# Designing an antibody Fv against the bacterial toxin HicA

Target, HicA: MGKKEKILEQARRNPQGLSFDDFESLLLLCRWELKRQRGSHRFWYSPNKYRISIQPMKDGKAKAYQVKQFLETYDRENG

Starting Fv: VH: EVQLVESGGGLVKPGGSLKLSCTASGFTFSSYDMSWVRQTPEKRLEWVAFIDDEDGETYYPDTVKGRFTISRDNAENTLYLQMSSLKSEDTAIYYCARTKSRTQDYWGLGTTLTVSS VL: DIQMTQSPSSLSASLGGRVTITCKASQDIRFFLAWYQHKPGKGPRLLIHYLDYLQPGIPSRFSGSGSGRDYSFSISNLEPEDVATYYCLQFRTGTSFGAGTKLELK

The site on HicA had a helical part (Asp21, Glu24, Ser25 and Leu28), a loop residue (Arg31), and a strand part (Glu33 through Arg38, plus Arg42 and Trp44). Binder residues are marked HC for the heavy chain or LC for the light chain, and unmarked residues belong to HicA. Numbering is sequential along each chain shown.

Every structure and binding effect described here was predicted by computation, not measured.

## The light chain near the target's loop

Round 1 made LC Tyr53Glu in the starting design and gave a better predicted binder, so the mutation was kept. The starting Fv could not be placed reliably on HicA, and the new glutamate made no consistent contact, so the contacts did not explain the gain.

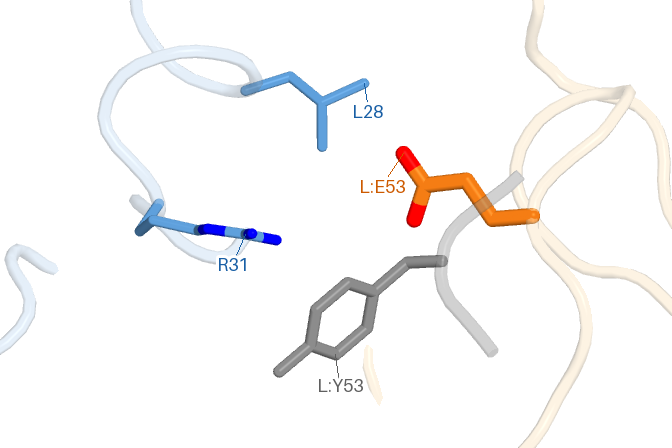
LC Tyr53Glu near HicA Leu28 and Arg31, with the old side chain in gray, the new one in orange and target residues in blue. In every panel, a dashed line is a polar contact in that particular model; only those that persist from model to model count as bonds in the text.

## The strands and the binder loops around them

In round 2, HC Asp33Tyr was predicted to diminish binding greatly and was discarded. The aspartate had formed a salt bridge with Arg36, whereas the variant had no dependable binding mode. The bulky ring may have been hard to accommodate here.

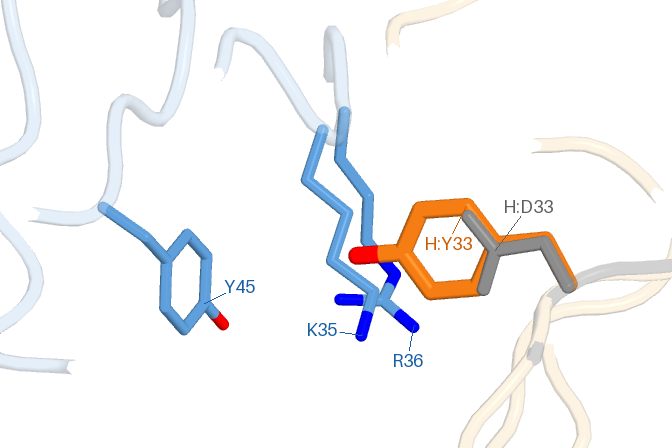
HC Asp33Tyr, laid onto the earlier pose, with HicA Lys35, Arg36 and Tyr45.

Round 3, HC Thr99Ile/LC Asp52Ser, was predicted to boost binding and became the best design so far. Neither position held a steady contact with HicA before or after, leaving both the cause and each mutation's share unknown.

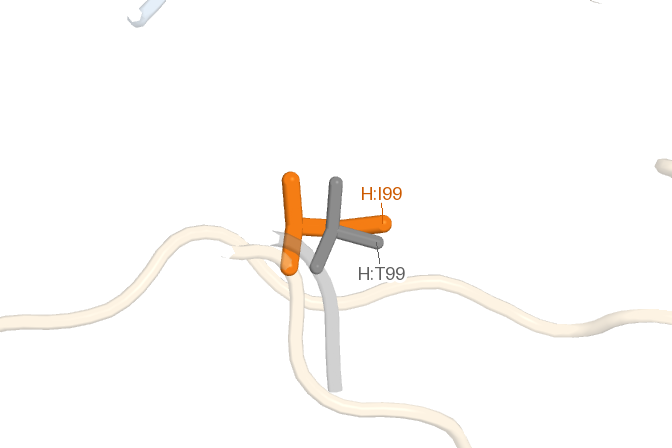
HC Thr99Ile, with no HicA residue close enough to be drawn.

LC Phe32Ile, in round 4, made a far poorer predicted binder and was dropped. The phenylalanine had rested against Leu34 and Trp44, and with isoleucine the complex could not be modelled with confidence. A smaller, branched side chain probably could not cover this hydrophobic patch as the flat ring had.

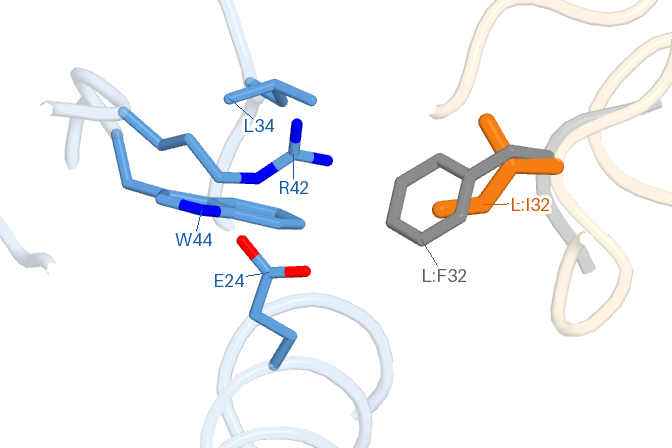
LC Phe32Ile, laid onto the earlier pose, with HicA Glu24, Leu34, Arg42 and Trp44.

Round 5 combined HC Glu54Trp/HC Ser101Phe/LC Tyr50Val, which sharply diminished predicted binding. HC Glu54 had made a salt bridge with Arg36 and a hydrogen bond to Tyr45, HC Ser101 had hydrogen-bonded to Glu33, and LC Tyr50 had lain against Leu28. The variant had no reliable placement and was set aside, with no single mutation identifiable as the cause.

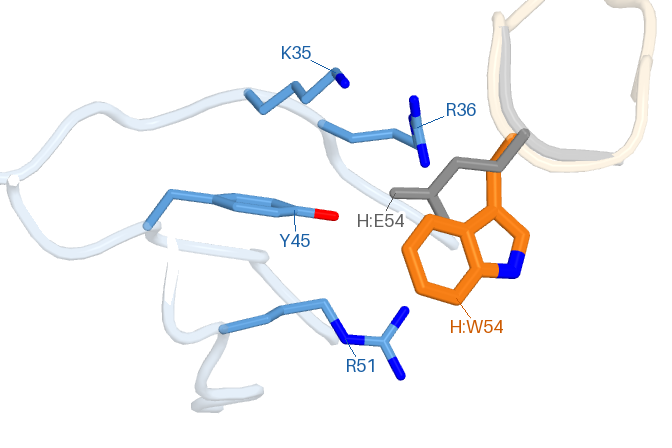
HC Glu54Trp, laid onto the earlier pose, with HicA Lys35, Arg36, Tyr45 and Arg51.

## CDR-H2 and the basic strand residues

With HC Phe50Arg, round 6 produced a better predicted binder, which was carried forward. The phenylalanine had made no lasting contact, and the arginine sat close to Arg36. Like charges ordinarily repel, so this contact did not account for the improvement.

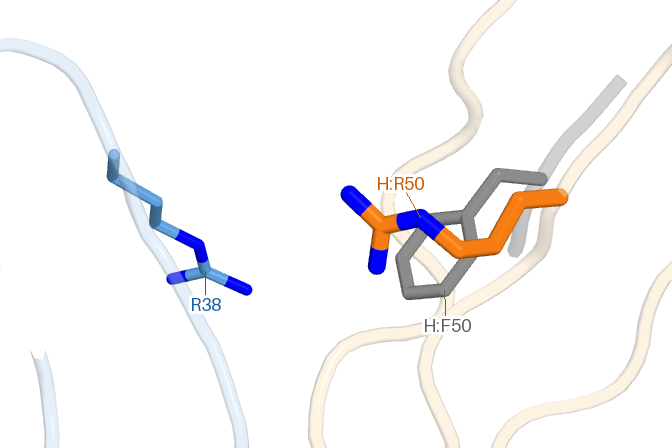
HC Phe50Arg with HicA Arg38.

Round 7 tested HC Asp53Ile, a much poorer predicted binder that was not kept. The aspartate had formed salt bridges with Lys35 and Arg36, while isoleucine only grazed Arg36. HC Arg50 also now lay near Arg38 instead of Arg36. Removing a carboxylate from beside these positive side chains was the likely cost.

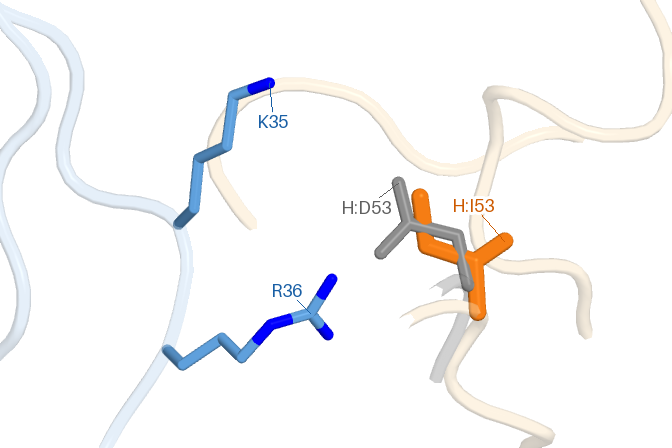
HC Asp53Ile with HicA Lys35 and Arg36.

HC Asp52Pro/HC Arg102Asn/LC Phe31Asp, in round 8, was predicted to diminish binding severely and was rejected. HC Asp52 had packed against Arg36 and paired with the charges of Arg36 and Arg38. HC Arg102 had lain along Leu34 and Lys35, and LC Phe31 against Ser25 and Leu28. No trustworthy pose remained, and any of these losses could have contributed.

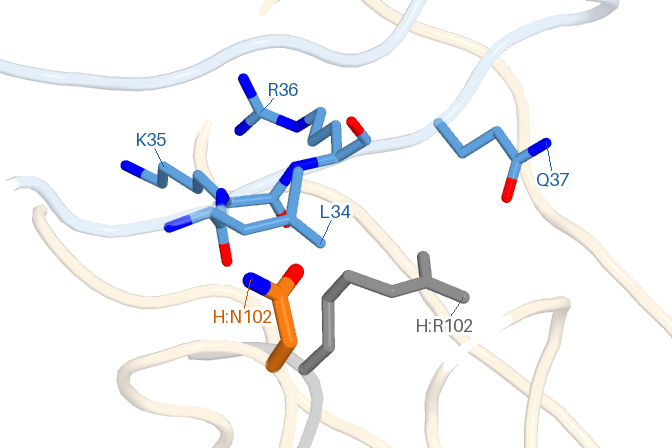
HC Arg102Asn, laid onto the earlier pose, with HicA Leu34, Lys35, Arg36 and Gln37.

## Both chains across the strand surface

Round 9 repeated LC Phe32Ile, now with HC Arg50 present, and again gave a far poorer predicted binder. As before, replacing the ring that touched Leu34 and Trp44 left the binding mode uncertain. The phenylalanine stayed.

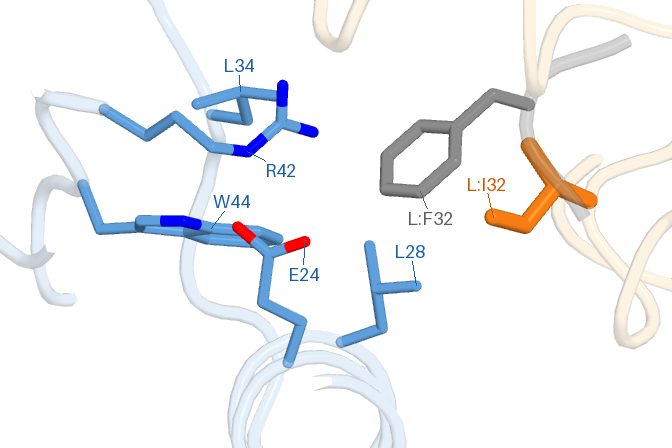
LC Phe32Ile with HicA Glu24, Leu28, Leu34, Arg42 and Trp44.

In round 10, HC Ser101Val/LC Arg92Thr greatly diminished predicted binding and was discarded. Valine touched Glu33 and Leu34 but lacked serine's hydrogen bonds to Glu33. Threonine preserved the backbone hydrogen bond to Arg42 but lost the salt bridge with Asp21. Nearby contacts also shifted: LC Arg30 gained a salt bridge with Glu24, it and HC Arg102 approached the like-charged Arg42, and LC Phe32 left Trp44. The lost polar contacts plausibly mattered, though the two mutations could not be separated.

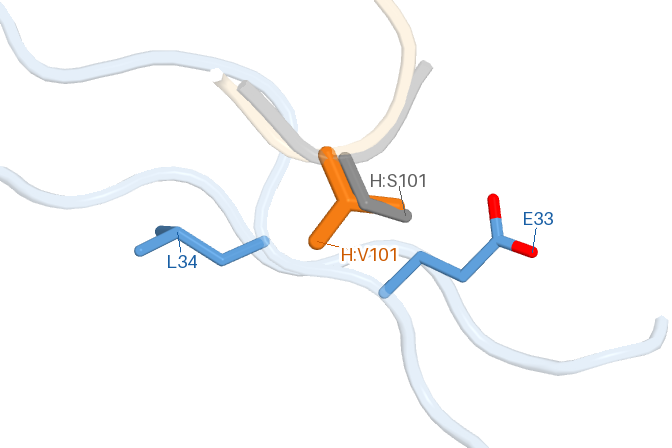
HC Ser101Val with HicA Glu33 and Leu34.

Round 11 introduced HC Asp33Ile/HC Glu54Asp/LC Ile29Val, which was predicted to boost binding and became the best design so far. HC position 33 exchanged its salt bridge with Arg36 for packing against Lys35, so an acid there was dispensable in this setting. HC Asp54 gave up glutamate's packing on Arg36 and hydrogen bond to Tyr45, but formed salt bridges with both Arg36 and Arg38. LC position 29 had no steady contact either way. Meanwhile, HC Arg50 no longer sat near Arg36, and HC Asp52 stopped packing against it. Better charge pairing may have helped, but the credit belonged to the set.

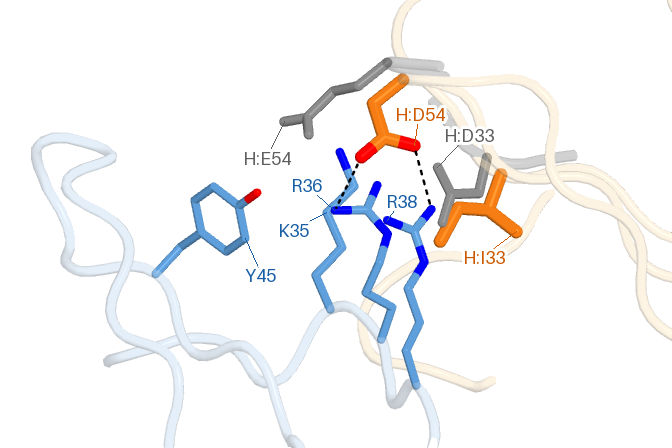
HC Glu54Asp/HC Asp33Ile with HicA Lys35, Arg36, Arg38 and Tyr45.

HC Arg102Thr/LC Arg30Lys/LC Arg92Ile followed in round 12 and was a much poorer predicted binder, so the arginines stayed. HC Thr102 touched Leu34 and Arg36 in place of Leu34 and Lys35. LC Lys30 kept the salt bridge and packing with Asp21 but lost the hydrogen bonds to Ser25 and the Asp21 backbone. LC Ile92 held its backbone bond to Arg42 but could not pair with Asp21. A thinner polar network around Asp21 was one possible cause, since lysine matches arginine's charge without its spread of hydrogen-bond donors.

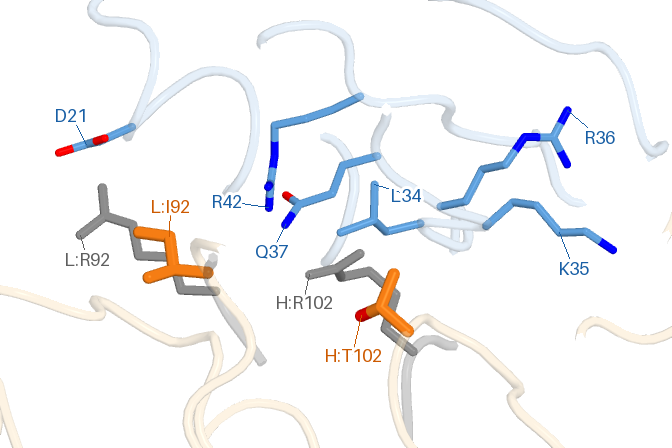
HC Arg102Thr/LC Arg92Ile with HicA Asp21, Leu34, Lys35, Arg36, Gln37 and Arg42.

Round 13 made HC Ser101Phe alone, which was predicted to diminish binding steeply and was dropped. The ring leaned on Glu33 but made neither the side-chain nor the backbone hydrogen bond that serine had. This suggested that a small polar residue suited the position, in agreement with rounds 5 and 10.

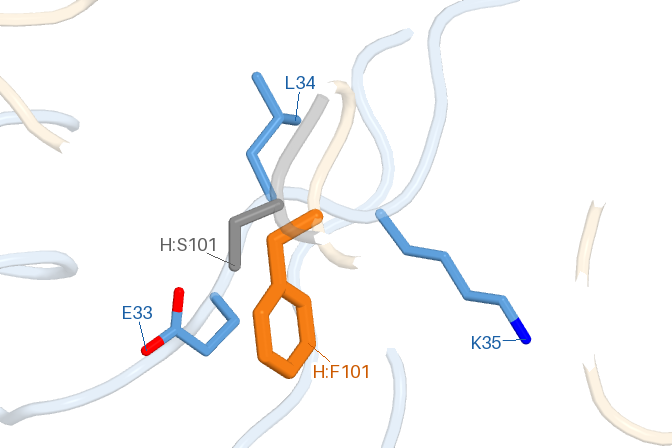
HC Ser101Phe with HicA Glu33, Leu34 and Lys35.

## The light chain on the helix

In round 14, LC Phe31Gly yielded a far poorer predicted binder and was rejected. Phenylalanine had covered Glu24, Ser25 and Leu28, whereas glycine held no stable contact. LC Arg30 also lost its hydrogen bonds to Ser25 and the Asp21 backbone, and LC Phe32 traded Leu34 for Leu28. The ring therefore seemed both to cover the helix and to help position its neighbours.

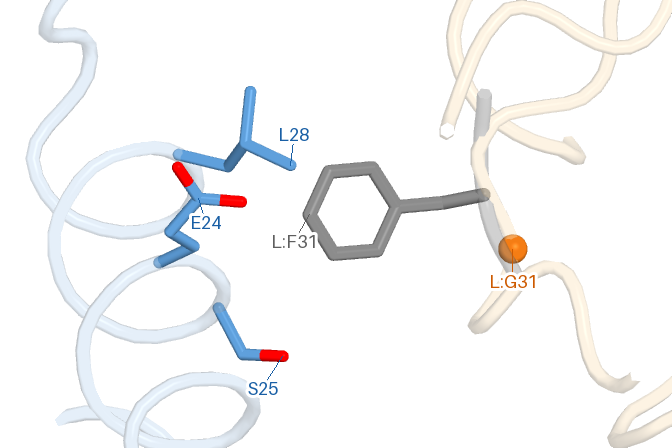
LC Phe31Gly with HicA Glu24, Ser25 and Leu28.

LC Tyr50Met diminished predicted binding in round 15 and was not retained. Both side chains touched Leu28, and HC Arg102 gained packing against Arg36, so no lost contact explained the decline. A rigid ring may simply have fitted better than a flexible chain.

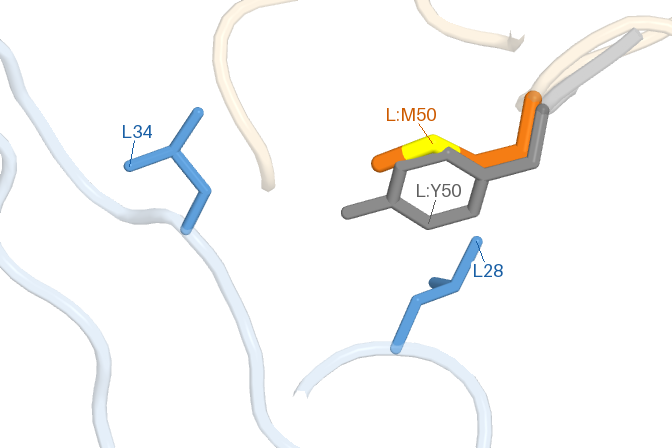
LC Tyr50Met with HicA Leu28 and Leu34.

Round 16 tried LC Phe31Tyr, a poorer predicted binder than the best design so far. Tyrosine stayed on Leu28 and gained a hydrogen bond to Lys3, but no longer packed against Glu24 or Ser25. LC Arg30 also lost its bond to the Asp21 backbone. The new hydrogen bond apparently did not repay these losses, and phenylalanine was kept.

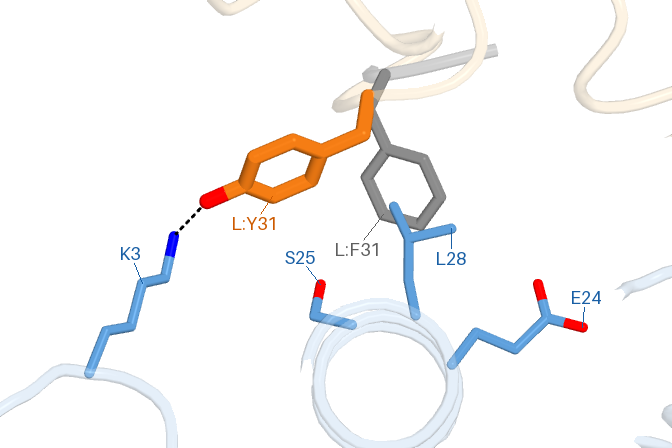
LC Phe31Tyr with HicA Lys3, Glu24, Ser25 and Leu28.

## The whole interface

The overall best design came from round 11. It was a far better predicted binder than the start, had a confidently modelled interface, and carried HC Asp33Ile/Phe50Arg/Glu54Asp/Thr99Ile and LC Ile29Val/Asp52Ser/Tyr53Glu.

Final Fv: VH: EVQLVESGGGLVKPGGSLKLSCTASGFTFSSYIMSWVRQTPEKRLEWVARIDDDDGETYYPDTVKGRFTISRDNAENTLYLQMSSLKSEDTAIYYCARIKSRTQDYWGLGTTLTVSS VL: DIQMTQSPSSLSASLGGRVTITCKASQDVRFFLAWYQHKPGKGPRLLIHYLSELQPGIPSRFSGSGSGRDYSFSISNLEPEDVATYYCLQFRTGTSFGAGTKLELK

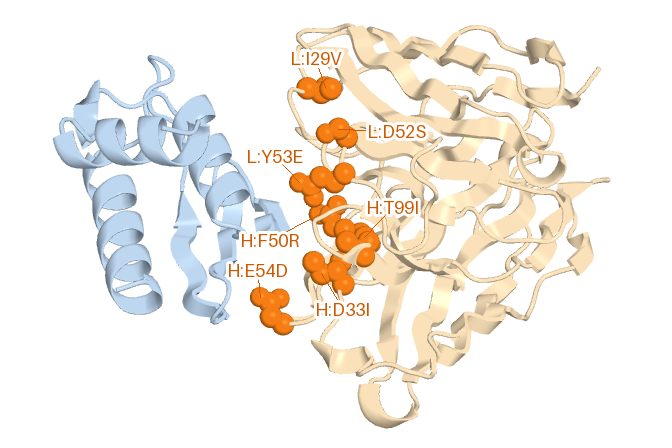
The final complex, with HicA in pale blue, the Fv in pale orange and side chains that differ from the start as orange spheres.

On the strands, the predictions favored an acidic CDR-H2. Aspartates at HC positions 52 to 55 together engaged Lys35, Arg36 and Arg38, while HC Tyr59 hydrogen-bonded to Arg38. Beside them, HC Ile33 packed against Lys35, HC Arg102 lay along Leu34 and Lys35, and the small, polar HC Ser101 hydrogen-bonded to Glu33.

From the light chain, the predictions favored aromatic rings: LC Phe31 on the helix, LC Tyr50 on Leu28, and LC Phe32 on Leu34 and Trp44. Complementary charges flanked them, with LC Arg30 and LC Arg92 at Asp21 and, in the final model, LC Glu53 at Arg31.

The clearest changes to avoid, by these predictions, were a bulky ring at HC 33, a hydrophobic residue at HC 53 or HC 101, and loss of the rings at LC 31, LC 32 or LC 50. At LC 31, even an added hydroxyl was disfavored.